The starting design is an antibody Fv directed at phosphoribosylpyrophosphate synthetase from Mucilaginibacter.

Target: MNNYSNKEEAIIDLQKKGYEFDYVLKSENLLCVQNRELLNPDDFEIVETHLFEREAVNDRGCVIYAIASMHNGLKGILMIAFNTFTNGLSIHLWSKLSAALICQPT

Starting design: VH: EVKLHQSGAELVNPGASVKISCKAPGYGLLLTWVEWVKQRPGHGLEWIGEINAIFGSTNYNEKFKDKATFTADTSSNTAYMQLSSLTSDDSAVYYCAKPNIAYWGQGTTVTVSS VL: DIELTQSPSSMYASLGERVTITCKASQDIDDELNWFQQKPGKSPKTLIYHADKLMDGVPSRFSGSGSGQDYSLIISSLEFEDMGIYYCLQYYDTPYTFGGGTKLELK

Predicted complex (target, then binder):
Amino acid sequence: MNNYSNKEEAIIDLQKKGYEFDYVLKSENLLCVQNRELLNPDDFEIVETHLFEREAVNDRGCVIYAIASMHNGLKGILMIAFNTFTNGLSIHLWSKLSAALICQPT
Amino acid sequence: EVKLHQSGAELVNPGASVKISCKAPGYGLLLTWVEWVKQRPGHGLEWIGEINAIFGSTNYNEKFKDKATFTADTSSNTAYMQLSSLTSDDSAVYYCAKPNIAYWGQGTTVTVSS
Amino acid sequence: DIELTQSPSSMYASLGERVTITCKASQDIDDELNWFQQKPGKSPKTLIYHADKLMDGVPSRFSGSGSGQDYSLIISSLEFEDMGIYYCLQYYDTPYTFGGGTKLELK
């Protein structure tokens, strides 16, 4: 159950759960900041999804994903602000991230 | 490639309402705010407002708060704008756009007959 | 409301010329500015986002520059297909606003 009051609490709790790496969104894949590993859409699992509505005009809101690599089991955090623009965005990657928001794992 | 698809042109009587749809392909409306824009010949472009499909949150330009109503259906990846109490001043081309007004729909022409 | 003032409102230029269109904001908008082109009867096509970033599929002859309140769209070597109306828009603060447009015509 997600009881986080804000994104900072979510990040801290996920780090305590072993999600110690940081991912950033690239056009085709995710990049691990610490080890420079690239994860294609089929290389990772979305374990948790946490939504935060904006607090201020320029905040826009965000989503925090808990990511597990299928290659080596590394766990990390991906945070995406709403309206994040990625030129040349992969449809496969975007569809995977978006589907996690709609379907809510059964 | 990535295109927003809007519903077709509308010819309507004064005082009626219309509902314009804006369908996002593939990855849907998620992770963005959907923007709505009005264009009339000789009047330039005007931002009508925006909607976040996940939260249902809206933000309207004060000029249009009594004219436009936004909704969204995440299961169909479609945003909607309803225009009410139509007058000749509402005759225009209406666009949806996302994110940050970077990708534009093809436009929907609304013509209010006299 | 943030006002965007485009200059010039219209211009004629020859093929191969360097064209510069400016957009001045009434306050600092922190590079949250797009440039788009619209041809008669067509929907807008964004060329530049976030002041200086080229949209995918847009020819490299287009570029954007500027910061703060002053922004420019540059066409390094004008081509026939570049005719149309060019607009700036800001998404820094609501209501989002548009420049008045610059009509570009070939000599």

All structures and effects described here are predictions from computer models, and none has been checked by experiment. Binder residues carry a VH or VL label and are numbered sequentially along each chain; unlabelled residues belong to the target.

In CDR-H1, VH Tyr27, Leu30 and Leu31 lie against a helical surface that includes Trp94, Ser98 and Leu101. In CDR-H2, VH Ile54 and Phe55 cover Leu51 and Phe82. VH Trp33 reaches Arg54, Arg60 and Asn83, while VH Glu35 and Glu50 form salt bridges with Arg60. CDR-H3 meets the loop bearing Asn83 and Phe85, and VL Tyr49 rests on Phe85 and Asn87. Each mutant is made from and compared with the reference, the best design so far.

## Mutant 1

VH Leu31→Phe + VH Pro99→Glu is classified as affinity-enhancing in the prediction. VH Phe31 keeps the leucine's contacts with Val63, Trp94 and Leu101 and its backbone hydrogen bond with Asn83, and extends to Tyr65, Ile80, Leu97 and Ser98. VH Glu99 gives up the proline's packing on Asn83, stays against Phe85, and hydrogen-bonds to the side chain and backbone of Thr86.

Fuller hydrophobic packing and new polar bonds could each help, but their shares cannot be separated here. Both changes enter the reference.

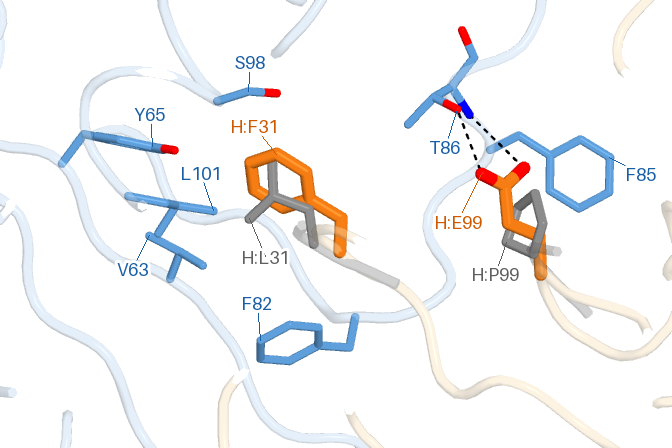
VH Leu31→Phe + VH Pro99→Glu near Val63, Tyr65, Phe85 and Thr86, with old side chains gray, new ones orange and target residues blue. In every panel, a dashed line is a polar contact in that particular model; a bond that most other predictions lack is treated as absent in the text.

## Mutant 2

VH Phe31→Tyr is predicted to leave the Fv a weaker binder. The tyrosine hydrogen-bonds to Tyr65 and the Leu97 backbone, but packing on Tyr65, Leu97 and Ser98 is lost. In this largely nonpolar site, the new bonds probably fail to repay the cost of burying a hydroxyl. VH Phe31 stays.

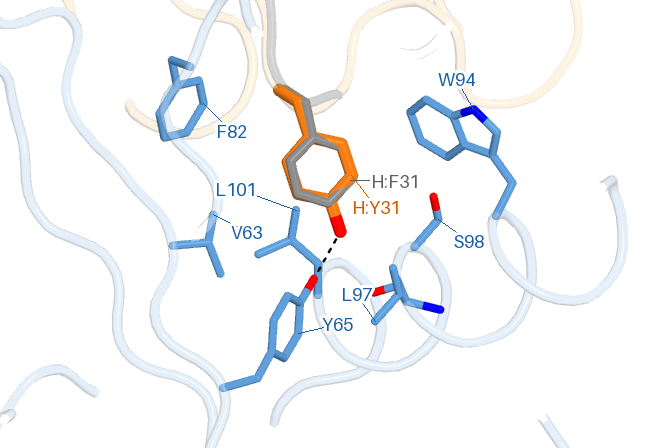
VH Phe31→Tyr among Val63, Tyr65, Trp94, Leu97 and Leu101.

## Mutant 3

Variant VH Phe31→His + VH Phe55→Asn is annotated as strongly affinity-lowering in the model. No reliable binding pose emerges, so the new contacts are unknown. The changes put polar side chains in place of two hydrophobic rings, one lying between Val63 and the helix, the other on Leu51, Phe52, Glu53 and Phe82. Either loss might be responsible, and neither change is kept.

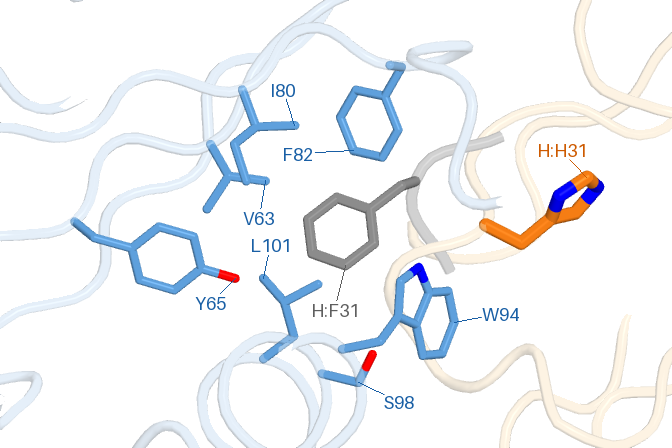
VH Phe31→His, laid onto the earlier design's pose, near Val63, Tyr65, Ile80 and Trp94.

## Mutant 4

The VH Tyr27→Phe variant's predicted affinity probably stays level with the reference. The tyrosine lies on Ser95 and Ser98; phenylalanine adds Trp94 and Ile102, while VH Phe31 loses touch with Tyr65. The hydroxyl appears dispensable on this face of the helix. The reference retains VH Tyr27.

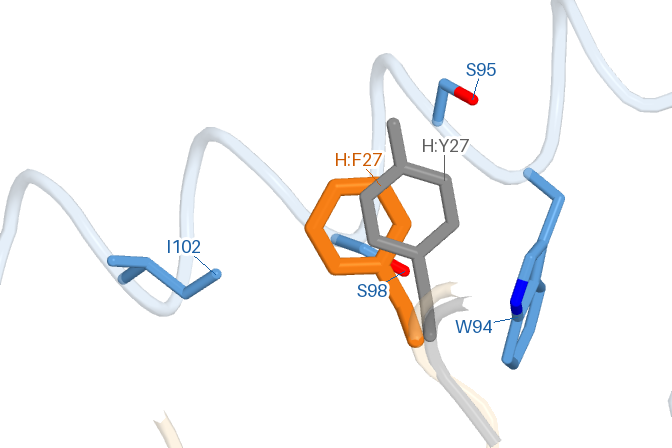
VH Tyr27→Phe beside Trp94, Ser95, Ser98 and Ile102.

## Mutant 5

Here is what VL Tyr96→Trp does in the model: it keeps affinity about the same. In CDR-L3, the tyrosine only grazes Arg60, whereas the larger indole packs against it. Elsewhere, VH Ile54 gains Phe82 and VL Asp56 gains a backbone hydrogen bond to Asn87. These additions bring no clear advantage, and the change is not adopted.

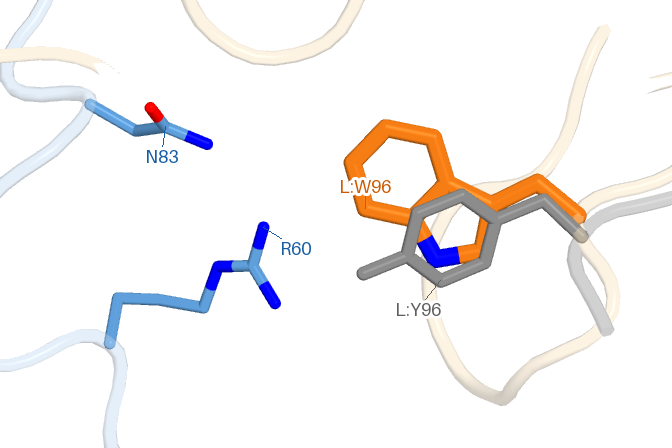
VL Tyr96→Trp with Arg60 and Asn83.

## Mutant 6

The VH Ser57→Tyr + VH Tyr103→Arg variant's affinity is estimated to be far lower than that of the reference. VH Ser57 hydrogen-bonds to Glu53, which the bulky tyrosine hardly reaches. VH Arg103 hydrogen-bonds to Asn87 but lacks the former ring's packing on Phe85 and Asn87. The lost bond and the lost aromatic cover are both plausible causes, and the pair is dropped.

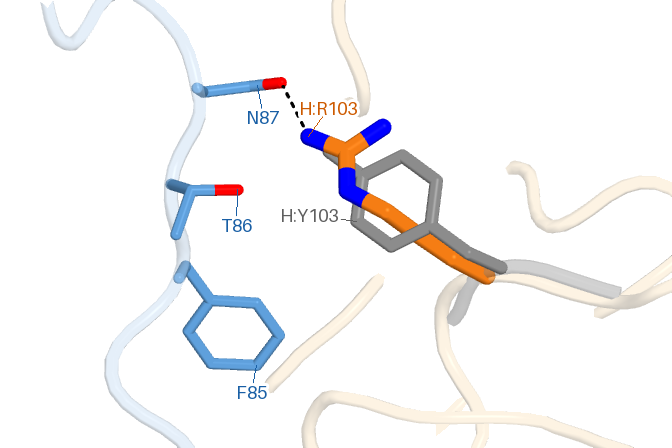
VH Tyr103→Arg near Phe85, Thr86 and Asn87.

## Mutant 7

VH Phe55→Tyr is classified as affinity-reducing in the prediction. The ring still lies on Leu51, Phe52 and Glu53 and adds a hydrogen bond to the Leu51 backbone, but it leaves Phe82. As at VH position 31, hydrophobic packing seems worth more than a bond from an added hydroxyl. VH Phe55 stays.

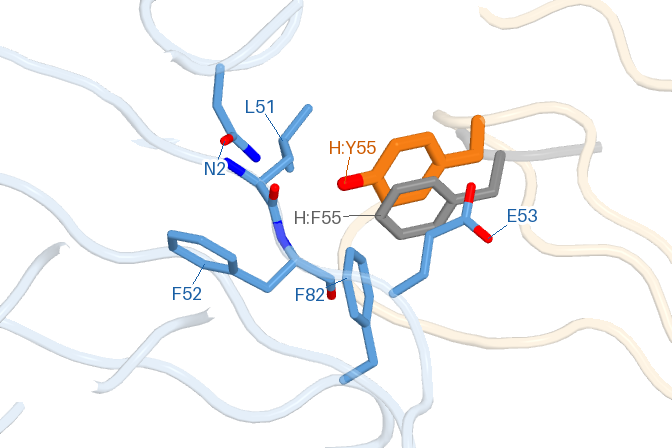
VH Phe55→Tyr with Leu51, Phe52, Glu53 and Phe82.

## Mutant 8

VH Thr32→Ser + VH Ile54→Thr is expected to make the Fv a weaker binder. VH Ser32 touches Asn83 without the threonine's hydrogen bond. VH Thr54 keeps Leu51 and adds Phe82, but presents a polar group to these hydrophobic residues. Further away, VH Glu99 trades its bonds to Thr86 for one to the Phe85 backbone, and VL Met55 leaves Phe85. The cost cannot be assigned to either change, and the reference stands.

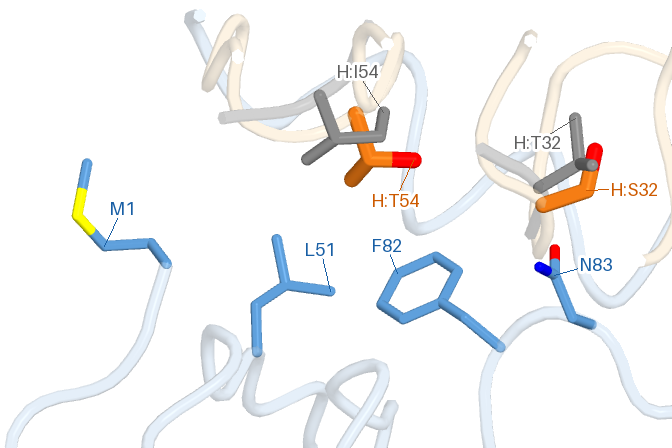
VH Thr32→Ser + VH Ile54→Thr near Leu51, Phe82 and Asn83.

## Mutant 9

Variant VH Asn100→Leu is annotated as affinity-lowering in the model. The asparagine, in CDR-H3, touches Asn83 and hydrogen-bonds to it. Leucine packs more widely, on Arg60, Asn83 and Phe85, but cannot make that bond. A branched nonpolar group may fit poorly in these partly polar surroundings, even though VL Asp56 gains bonds to Asn87. The change is set aside.

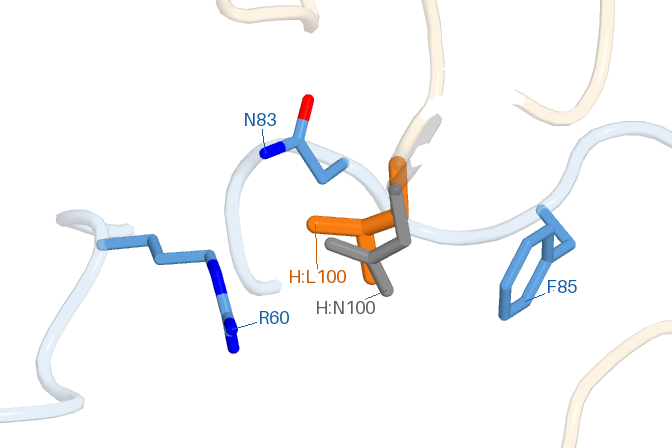
VH Asn100→Leu among Arg60, Asn83 and Phe85.

## Mutant 10

The VH Asn52→Tyr variant's predicted affinity probably sinks far below the reference. The asparagine makes only marginal contact with Phe82, and with tyrosine the complex cannot be placed with confidence. There may be no room for a large ring at this point in CDR-H2, though no contacts are available to confirm it. VH Asn52 stays.

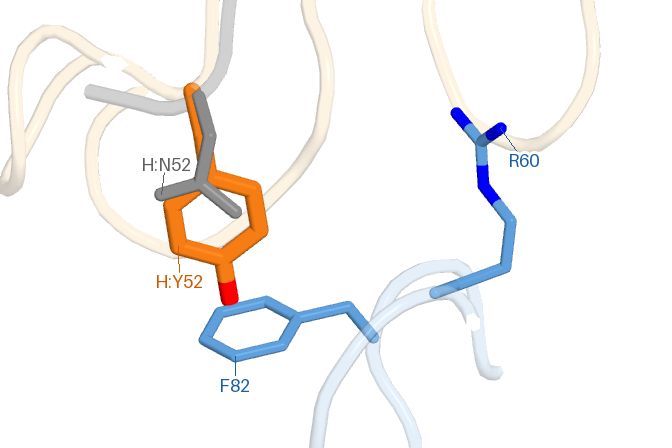
VH Asn52→Tyr, laid onto the earlier design's pose, near Arg60 and Phe82.

## Mutant 11

Here is what VH Asn100→Ser does in the model: it raises affinity. The serine sits against Phe85, where the asparagine engaged Asn83. Around it, VH Ile54 gains Phe82, VL Tyr49 gains Asn87, and VL Met55 moves from Phe85 to Asn87. Taken with the leucine result, this suggests that a small polar side chain lets the target loop settle better against both chains. VH Ser100 joins the reference.

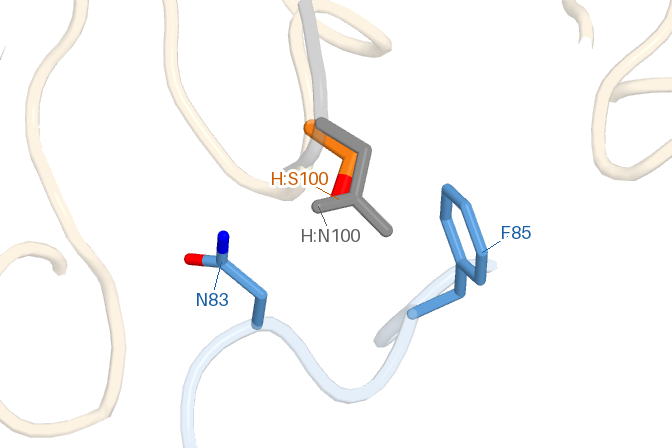
VH Asn100→Ser beside Asn83 and Phe85.

## Mutant 12

The VH Trp33→Tyr variant's affinity is estimated to be higher than that of the reference. Tyrosine preserves the packing and hydrogen bonds with Arg60 and Asn83, and also reaches Arg54 and Phe82. Arg60 changes partners, leaving VH Glu50 and VL Tyr96 for a salt bridge with VL Glu32 and a hydrogen bond to the VL Tyr91 backbone. The smaller ring may give the arginine room to turn toward VL. This change is carried forward.

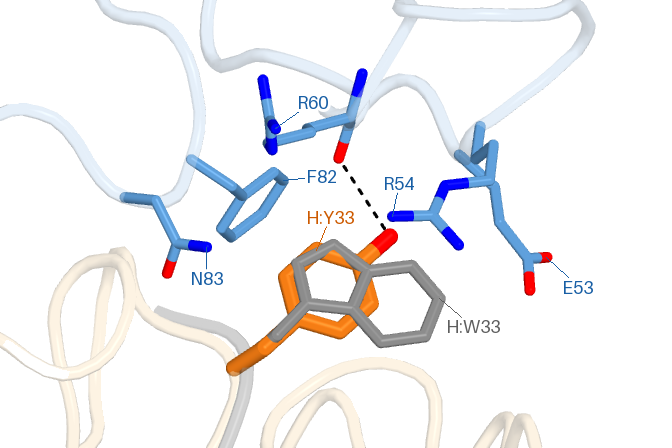
VH Trp33→Tyr among Arg54, Arg60, Phe82 and Asn83.

## Mutant 13

VH Glu35→Leu + VL Glu32→Met is classified as strongly affinity-reducing in the prediction. VH Glu35 only brushes Asn83, but VL Glu32 holds the salt bridge to Arg60, and neither replacement makes a lasting target contact. Hydrogen bonds from VH Ser100 to Asn83 and from VL Tyr91 to Arg60 also disappear, although VL Tyr96 regains Arg60. Removing negative charge near the arginine is a likely cause, but neither change is tested alone. Both glutamates stay.

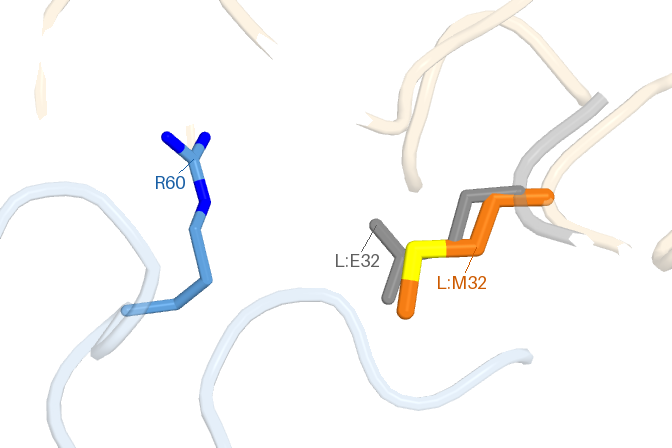
VL Glu32→Met with Arg60.

## Mutant 14

VL Tyr49→Asn + VL Tyr91→His is predicted to leave the Fv a much weaker binder. The framework residue VL Tyr49 covers Phe85 and Asn87, whereas asparagine has no stable contact. VL His91 keeps the backbone bond to Arg60 but not the packing on Phe85. VH Glu99 and VH Ser100 also lose Phe85, and the VL Glu32 salt bridge breaks. Dismantling the enclosure around Phe85 probably accounts for much of the drop. The pair is discarded.

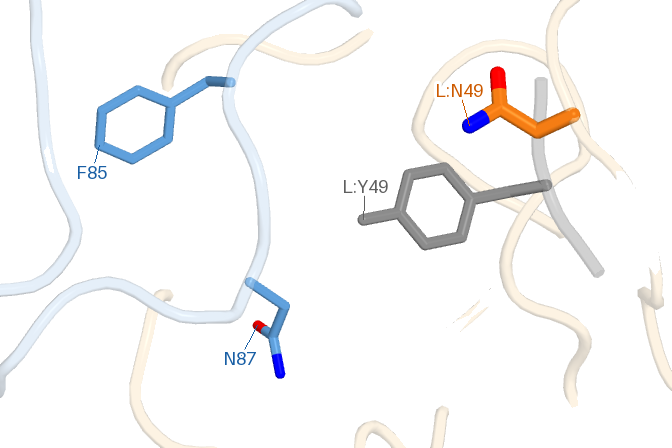
VL Tyr49→Asn, from the double mutant, near Phe85 and Asn87.

## Mutant 15

Variant VL Tyr49→Asn is annotated as affinity-lowering in the model. Again the shorter side chain loses Phe85 and Asn87; VL Met55 also leaves Asn87, and VL Tyr91 leaves Phe85. The ring thus seems to support its neighbours' contacts as well as its own. The drop is smaller than in the double mutant, implying that VL Tyr91→His adds a cost there. VL Tyr49 stays.

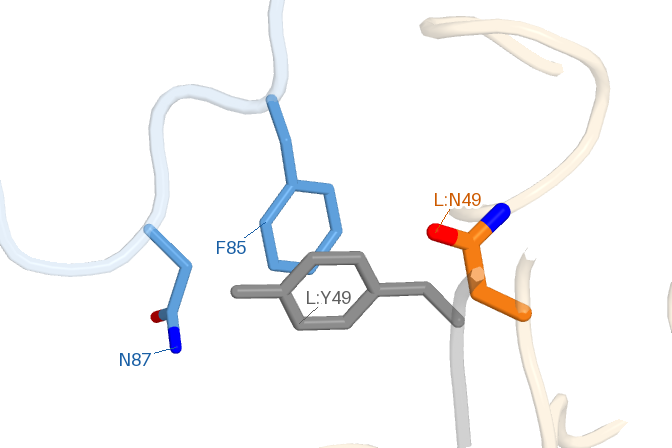
VL Tyr49→Asn alone, near Phe85 and Asn87.

## Mutant 16

The VH Phe31→Leu + VH Thr32→Ser variant's predicted affinity probably stays level with the reference. Leucine holds Val63, Trp94 and Leu101, and gains Phe82 while losing Tyr65, Leu97 and Ser98. This time VH Ser32 keeps the hydrogen bond to Asn83. VH position 31 therefore seems to need hydrophobicity more than a ring. The result also hints that VH Glu99 matters in mutant 1 and VH Thr54 in mutant 8, though neither is isolated. The reference is unchanged.

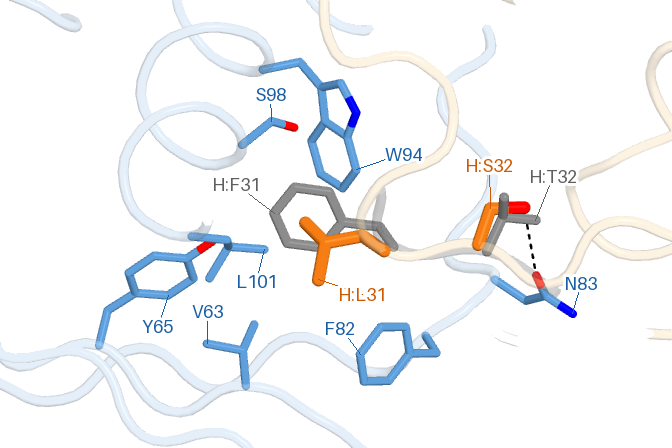
VH Phe31→Leu + VH Thr32→Ser near Val63, Phe82, Asn83, Trp94 and Leu101.

## The final design

The best design overall is mutant 12, carrying VH Leu31→Phe + VH Trp33→Tyr + VH Pro99→Glu + VH Asn100→Ser. It is predicted to bind far better than the starting design, with a confidently modelled interface.

Final design: VH: EVKLHQSGAELVNPGASVKISCKAPGYGLLFTYVEWVKQRPGHGLEWIGEINAIFGSTNYNEKFKDKATFTADTSSNTAYMQLSSLTSDDSAVYYCAKESIAYWGQGTTVTVSS VL: DIELTQSPSSMYASLGERVTITCKASQDIDDELNWFQQKPGKSPKTLIYHADKLMDGVPSRFSGSGSGQDYSLIISSLEFEDMGIYYCLQYYDTPYTFGGGTKLELK

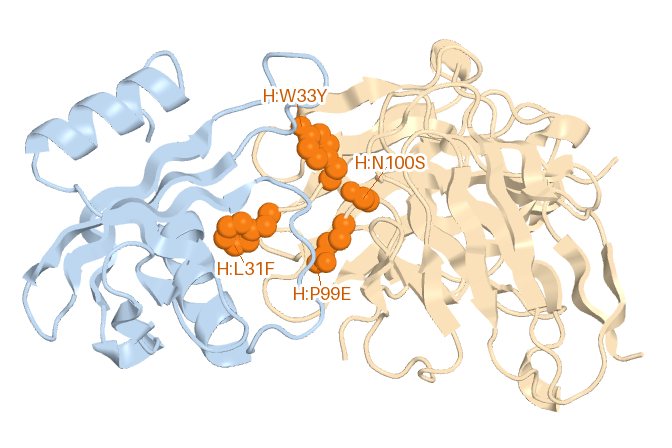
The whole final complex, with the target pale blue, the binder pale orange and side chains that differ from the start as orange spheres.

## What the predictions favor

On the target's hydrophobic surfaces, the predictions favor nonpolar side chains: Phe or Leu at VH 31 against Val63, Trp94 and Leu101, and VH Ile54 and Phe55 over Leu51 and Phe82. Either Tyr or Phe suits VH 27 on the helix.

Around the arginines, they favor VH Tyr33 with acidic partners nearby. In the final model, VL Glu32 pairs with Arg60 and VH Glu50 with Arg54. Along the loop from Asn83 to Asn87, they favor a hydroxyl at VH 32, Glu at VH 99 bonding to Thr86, a small Ser at VH 100, and the rings of VL Tyr49 and VL Tyr91 against Phe85.

They disfavor polar groups at VH 31 and VH 55, even ones that form hydrogen bonds, as well as a large ring at VH 52, leucine at VH 100 and loss of the VL Tyr49 ring. Replacing VH Glu35 and VL Glu32 together with nonpolar residues, or pairing Tyr at VH 57 with Arg at VH 103, is also expected to weaken binding sharply.